Fitting a helical minibinder to a mycobacterial TolC

A surface that mixes charged and oily side chains poses a double problem: a binder must cover the hydrocarbon without stranding the charges. The site on this target, the type I secretion protein TolC from Mycobacteriaceae, is such a surface, mostly helical and bordered by loops. The binder has 66 residues and two helices.

Target sequence: MTSAEKTNSTDHRSVELSDDEYVAQTEGAIAHWRARHRAFMDAVDRIEVDPVDPDVYARFDSNGTLVEFEVTDKALRTYTNTELEELIRNVLEETRSRAAAELFGLHAKYLQPNAANFDPDIVGEPYIVPPPI

Starting binder: MISEELKEQLEFLEKQKEKVEARLQKIFETADDDDDEEKERRIKLLEKLISKLRDAIEEFQKMLEQ

The two are predicted to dock like this:
Amino acid sequence: MTSAEKTNSTDHRSVELSDDEYVAQTEGAIAHWRARHRAFMDAVDRIEVDPVDPDVYARFDSNGTLVEFEVTDKALRTYTNTELEELIRNVLEETRSRAAAELFGLHAKYLQPNAANFDPDIVGEPYIVPPPI
Amino acid sequence: MISEELKEQLEFLEKQKEKVEARLQKIFETADDDDDEEKERRIKLLEKLISKLRDAIEEFQKMLEQ
């Protein structure tokens, strides 16, 4: 009946973060995610995909919008209209698919919560990892 | 895919905002026997964090809407 005081002190210390510690952890989480988002967007701007065809070229932006499209004179002279329509369709579909695969890899690299490749050299100094929810 | 990750991050930030608000309420419910300067310092610290959380939530919501 005489020892309750010491037990209470230990339990109290193990239960709560101080306001300063809590603020630092939360500010660290915000800064960490901002750095990940910045690194992700920088990497997205640098996406280059392997060419699908030497004579039909397409490029998409990060929103999936076609921003470049070229067909060589050789392709115009080589293919019938039907063949060219099918080639163009295939190039657009495959180029978009390759760009999406690159984007998915970047998402896994920078934005997934436990990304093994989250590198402080890319996002700055290491800091407290956000607590699990 | 990116929207799913942003939604999880937004949920975390909203939960932290609720936790900060609860900590503020706890300070207001504490007896006046505490140091008034320390109490005021803690209130300002937590209110500043709420402002940062609101700014981050708005920023991430803007990213989600792209």

All structures and effects here come from comparing computed models, not from measurement. Each step makes one or two swaps in the binder and is judged against the current lead, the best design so far. The partners that a binder residue touches always belong to the target.

Step 1. The swaps are isoleucine 2 to leucine and arginine 23 to alanine. Ile2 rests on target His107 and Leu111, while Arg23 pairs with Asp19, hydrogen-bonds to the Leu17 backbone and lies against Tyr22. Provided both swaps are present, the binder's hold is predicted to loosen. Leu2 keeps only His107, and Ala23 has no lasting partner. Losing arginine's network is a plausible cost, though the swaps are not separated.

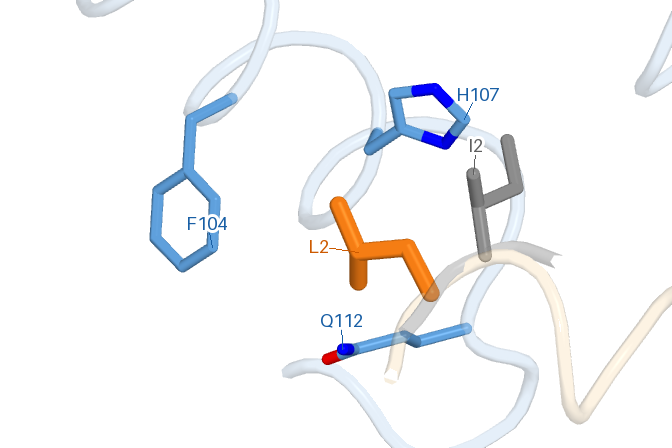
Isoleucine 2 to leucine near target Phe104, His107 and Gln112, with the old binder overlaid on the new pose (old side chain gray, new orange, target residues blue). Here and below, any dashes link polar atoms that lie close in one sampled model; the text goes by what most predictions agree on, which may be fewer bonds.

Step 2. Leucine 6 to methionine accompanies leucine 46 to lysine. Leu6 grazes target His37, and Leu46 grazes Asp19 and Val23. With these swaps, the binder appears in the model to bind far less tightly. No reliable placement emerges, so contacts cannot explain the result. Lysine may disturb packing between the binder's own helices.

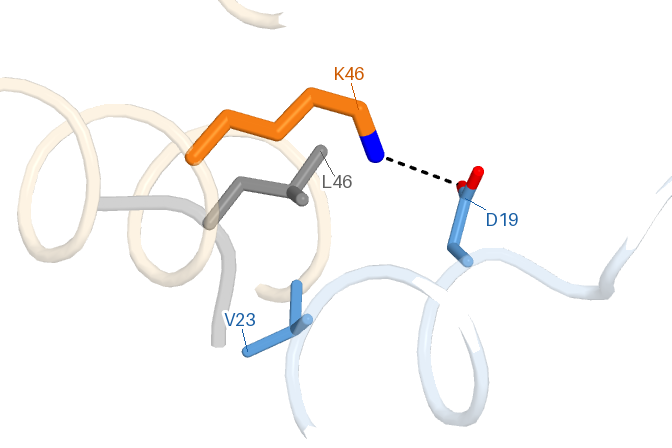
Leucine 46 to lysine, with target Asp19 and Val23.

Step 3. Glutamate 5 to aspartate joins leucine 6 to methionine. Glu5 lies against target His107 and Gln112, and Leu6 skims His37. The modelled variant is seemingly a weaker binder. Asp5 adds a hydrogen bond to Gln112 and Met6 remains peripheral, but binder Phe12 and Leu13 leave target Trp33. The lost nonpolar cover may outweigh the new bond.

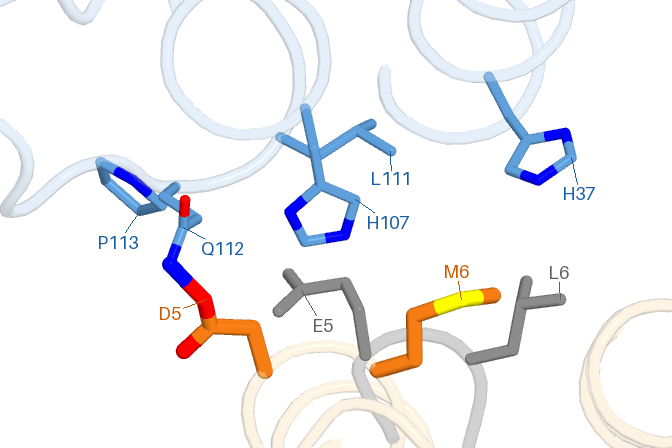
Glutamate 5 to aspartate and leucine 6 to methionine, with target His37, His107 and Gln112.

Step 4. The swaps are leucine 6 to serine and glutamine 16 to tryptophan. Leu6 brushes target His37, while Gln16 hydrogen-bonds to Tyr22 and touches Thr26. Provided both are made, the hold is expected to loosen. Trp16 reaches Thr26, Ala29, Ile30 and Pro130, but its position loses the bonds to Tyr22. The binder shifts, and its Gln9 and Leu45 lose contacts, perhaps to accommodate the bulky ring.

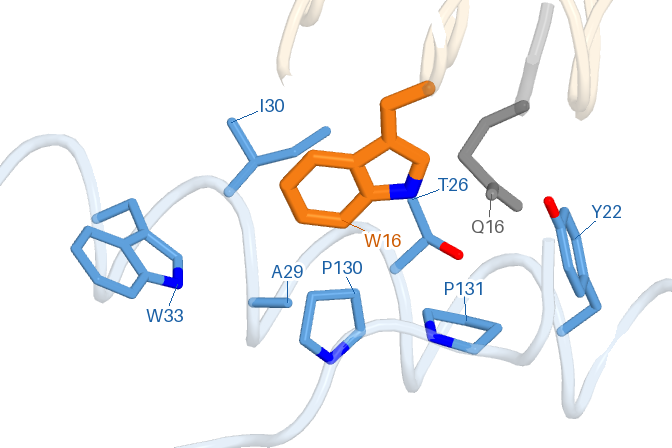
Glutamine 16 to tryptophan among target Tyr22, Thr26, Ala29, Ile30 and Pro130.

Step 5. Arginine 42 to asparagine comes with alanine 56 to valine. Arg42 forms a salt bridge with target Asp19, and Ala56 sits just within reach of Ile30 and Arg34. With this pair, predicted binding is far weaker. The model finds no dependable arrangement. Either the missing charge or crowding by the branched valine could be responsible.

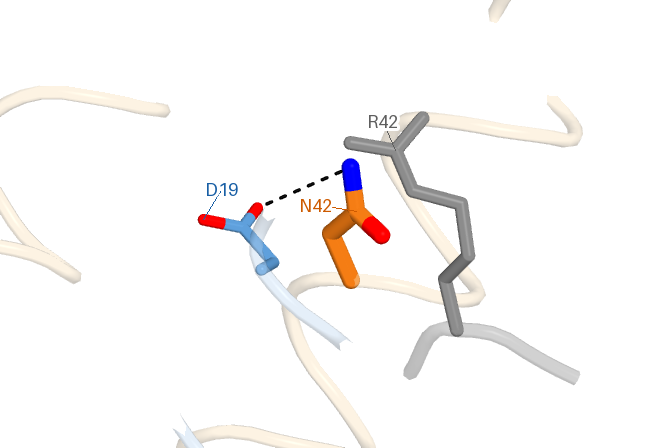
Arginine 42 to asparagine beside target Asp19.

Step 6. The swaps are lysine 52 to threonine and leucine 53 to phenylalanine. Lys52 pairs with target Glu27, and Leu53 rests on Ile30. Modelled in complex, the variant is seemingly a stronger binder, and it becomes the current lead. Thr52 hydrogen-bonds to Glu27 and touches Ile30, Phe53 spans Thr26 and Ile30, and binder Lys48 takes over the salt bridge. Together the swaps probably cover this nonpolar stretch better while leaving the acid paired.

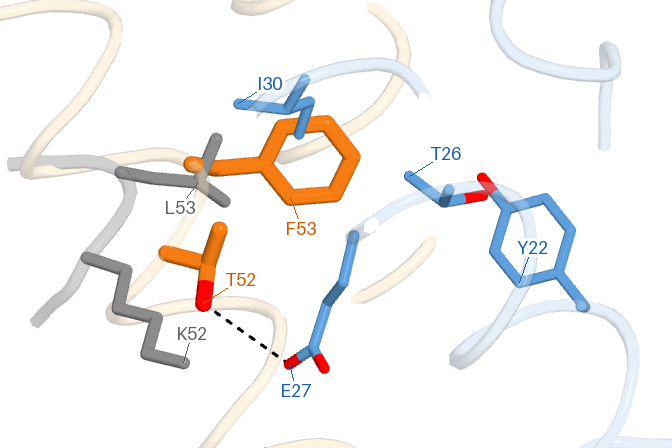
Lysine 52 to threonine and leucine 53 to phenylalanine, with target Thr26, Glu27 and Ile30.

Step 7. The single swap is methionine 63 to aspartate, where Met63 leans on target His37 and Arg38. Provided aspartate is present, the hold is predicted to tighten, and the swap is carried forward. Asp63 forms a salt bridge with Arg38, hydrogen-bonds to His37 and touches Met41. A carboxylate likely suits these polar neighbours better than a thioether. Binder Ile2 also moves from His107 to Met41, Val44 and Ser62.

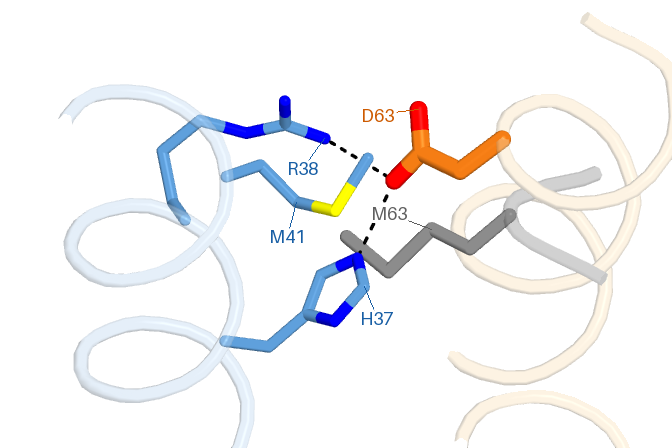
Methionine 63 to aspartate, with target His37, Arg38 and Met41.

Step 8. Isoleucine 2 to phenylalanine accompanies leucine 45 to alanine. Ile2 nestles among target Phe40, Met41, Val44 and Ser62, and Leu45 lies on Asp20. With both swaps, the modelled binder appears to bind much less tightly. Phe2 touches only Ser62 and Leu103, Ala45 scarcely reaches Val23, and binder Leu46 leaves Tyr22. The ring may be too large for one site and the methyl too small for the other.

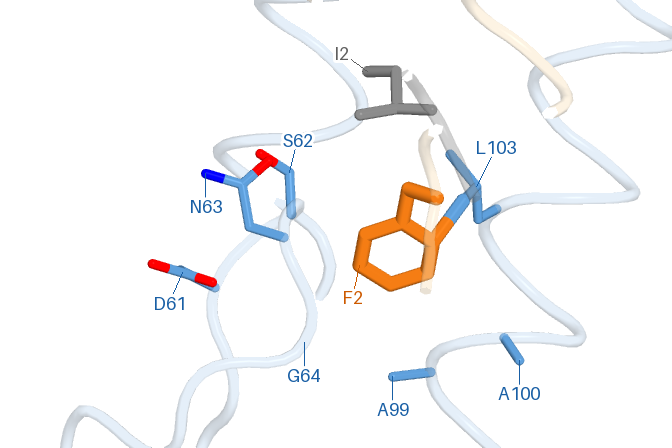
Isoleucine 2 to phenylalanine near target Ser62, Asn63 and Leu103.

Step 9. The swaps are serine 3 to histidine and leucine 49 to arginine. Ser3 grazes target Asn63, whereas Leu49 fits against Tyr22, Val23, Thr26 and Glu27. The variant is computed to be a far weaker binder. No trustworthy complex forms. Burying a charge in leucine's close-fitting seat is a likely difficulty, though histidine may contribute.

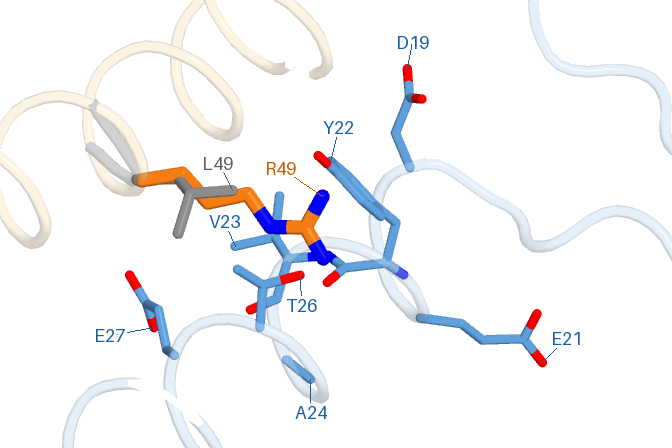
Leucine 49 to arginine, overlaid on the earlier design's pose, with target Tyr22, Val23, Thr26 and Glu27.

Step 10. Arginine 23 to phenylalanine joins glutamate 59 to glutamine. Arg23 engages target Leu17, Asp19 and Tyr22, and Glu59 pairs with Arg34 and Arg38. Provided both swaps are present, the predicted hold loosens sharply. Phe23 merely rests on Asp19, while Gln59 keeps only Arg34, now through packing and a hydrogen bond. Removing charge pairs at both ends of the site probably explains much of the decline.

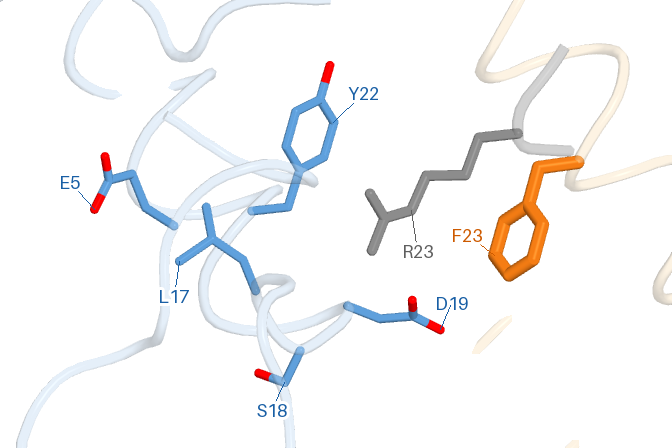
Arginine 23 to phenylalanine, with target Leu17, Asp19 and Tyr22.

Step 11. The swap is alanine 56 to phenylalanine, where Ala56 sits against target Arg34. With phenylalanine, the binder appears in the model to bind far less tightly. The ring touches Ile30, Trp33, Arg34 and His37, yet binder Phe60 loses Arg34. More contact need not mean better fit: this position seems to need a small residue, consistent with the valine of step 5.

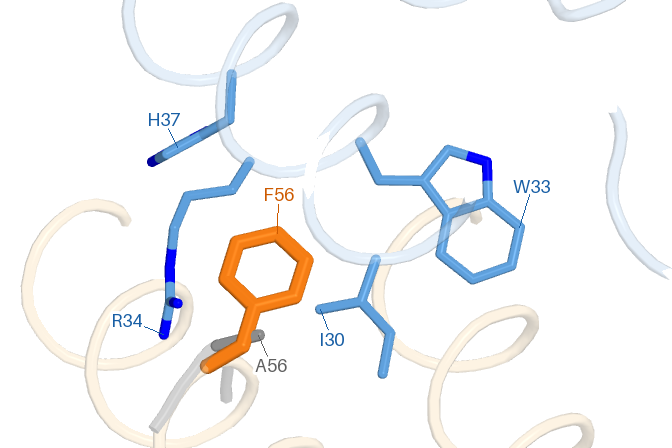
Alanine 56 to phenylalanine among target Ile30, Trp33, Arg34 and His37.

Step 12. The swaps are arginine 23 to serine and aspartate 63 to leucine. Arg23 meets target Leu17, Asp19 and Tyr22, and Asp63 meets His37, Arg38 and Met41. In the modelled complex, the variant is seemingly a much weaker binder. Neither new residue keeps a partner, and the binder shifts, plausibly because both polar anchors are gone.

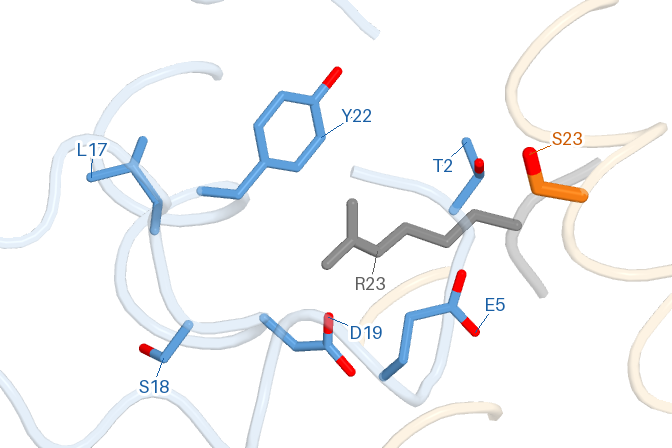
Arginine 23 to serine near target Leu17, Asp19 and Tyr22.

Step 13. Aspartate 55 to glutamine accompanies aspartate 63 to leucine. Asp55 skims target Arg34, while Asp63 bonds to His37 and Arg38. Provided both are made, the hold is expected to loosen greatly. Gln55 stays marginal, and Leu63 touches His37 and Met41 without the hydrogen bond or salt bridge. Read with step 7, this suggests that hydrocarbon cannot replace the carboxylate.

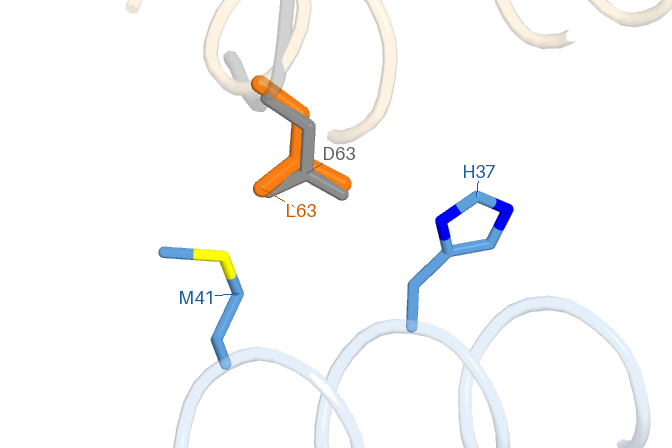
Aspartate 63 to leucine beside target His37 and Met41, with the old binder overlaid on the new pose.

Step 14. The swaps are glutamate 5 to isoleucine and glutamate 40 to alanine. Glu5 touches target His107, and Glu40 has no regular partner. With these swaps, the modelled binder appears to bind more tightly, and both enter the current lead. Ile5 contacts Phe40, Leu103 and His107, and binder Ser3 gains a hydrogen bond to Asn63. This largely nonpolar patch probably prefers hydrocarbon to an acid, although Ala40, still without a partner, could help indirectly.

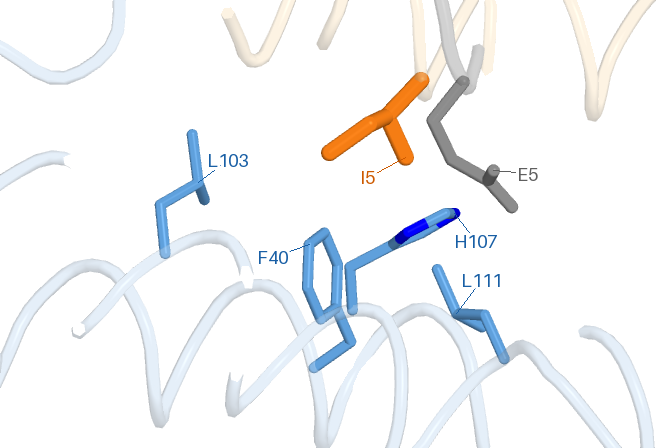
Glutamate 5 to isoleucine, with target Phe40, Leu103, His107 and Leu111.

Step 15. The swap is leucine 49 to tyrosine, at the seat formed by target Tyr22, Val23, Thr26 and Glu27. The variant, modelled with the target, is seemingly a far weaker binder. Tyr49 adds a hydrogen bond to Thr26 but loses Glu27, and binder Leu6, Gln16 and Leu46 all lose contacts. The larger side chain may prop the surfaces apart.

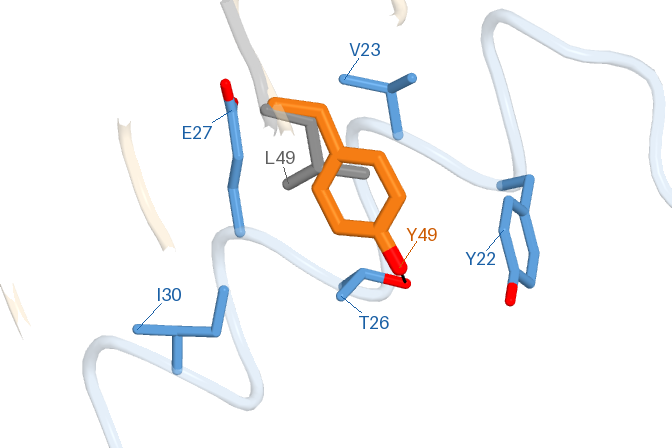
Leucine 49 to tyrosine, with target Tyr22, Val23, Thr26 and Glu27.

Step 16. The swap is isoleucine 2 to threonine. Ile2 touches target Phe40, Met41, Val44 and Ser62, sharing a backbone hydrogen bond with the last. Provided threonine is present, the predicted hold stays about the same, and the current lead stands. Thr2 gives up Phe40 and Val44 but adds hydrogen bonds to Ser62 and Asn63, apparently an even trade.

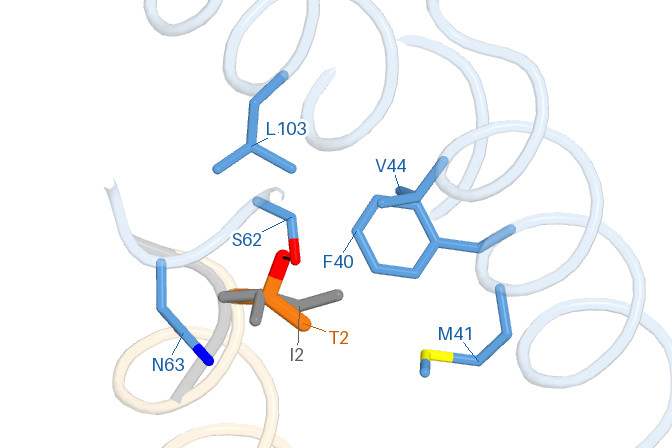
Isoleucine 2 to threonine among target Phe40, Met41, Val44, Ser62 and Asn63.

Step 17. Lysine 19 to asparagine joins leucine 49 to tyrosine. Lys19 lies on target Ile133, and Leu49 on Tyr22, Val23, Thr26 and Glu27. With both swaps, computed binding is much weaker. Asn19 only grazes Tyr22, while Tyr49 bonds to Thr26 but loses Tyr22 and Glu27. Step 15 suggests that tyrosine alone could account for the decline.

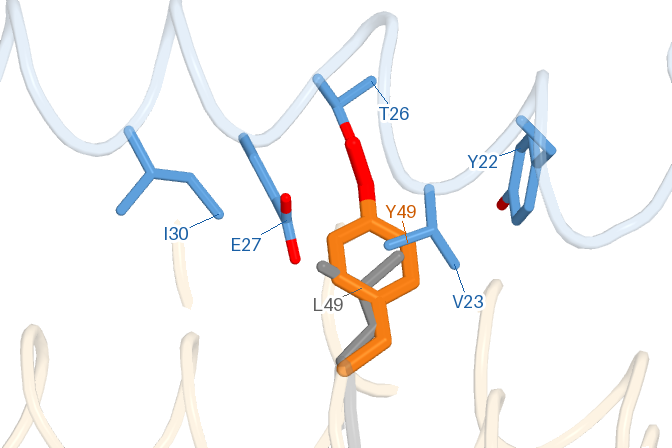
Leucine 49 to tyrosine in the double variant, with target Tyr22, Val23, Thr26 and Glu27.

The best design is that of step 14, carrying Ile5, Ala40, Thr52, Phe53 and Asp63. Its interface is modelled with confidence, and it is predicted to bind far more tightly than the start.

Final binder: MISEILKEQLEFLEKQKEKVEARLQKIFETADDDDDEEKARRIKLLEKLISTFRDAIEEFQKDLEQ

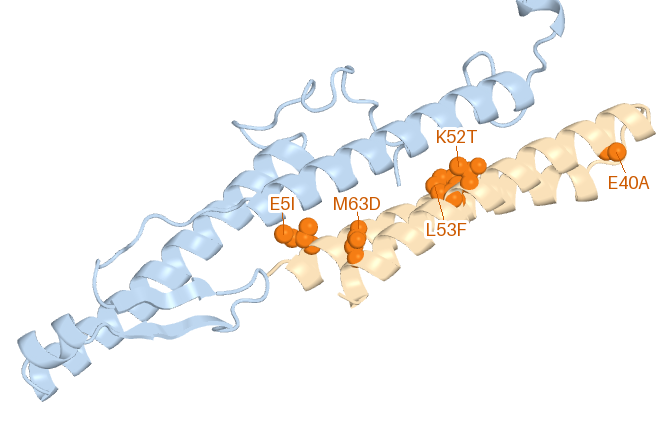
The final complex, target pale blue and binder pale orange, with side chains that differ from the start as orange spheres.

The predictions favor a binder with matched charges flanking a snug nonpolar centre. Binder Arg23, Arg41 and Arg42 meet target Asp19 and Asp20, while binder Glu59 and Asp63 meet target Arg34 and Arg38. Of these, only Asp63 is tested alone. In between, the models favor leucine at binder position 49, threonine and phenylalanine together at 52 and 53 over target Ile30, and alanine at 56, with binder Phe12 and Leu13 covering target Trp33. Near the binder's amino terminus, they favor isoleucine at 5 against target Phe40 and Leu103, and a compact isoleucine or threonine at 2. They disfavor removing the paired charges and placing bulky rings at 49 or 56, and probably at 2 or 16, even when a ring brings new contacts.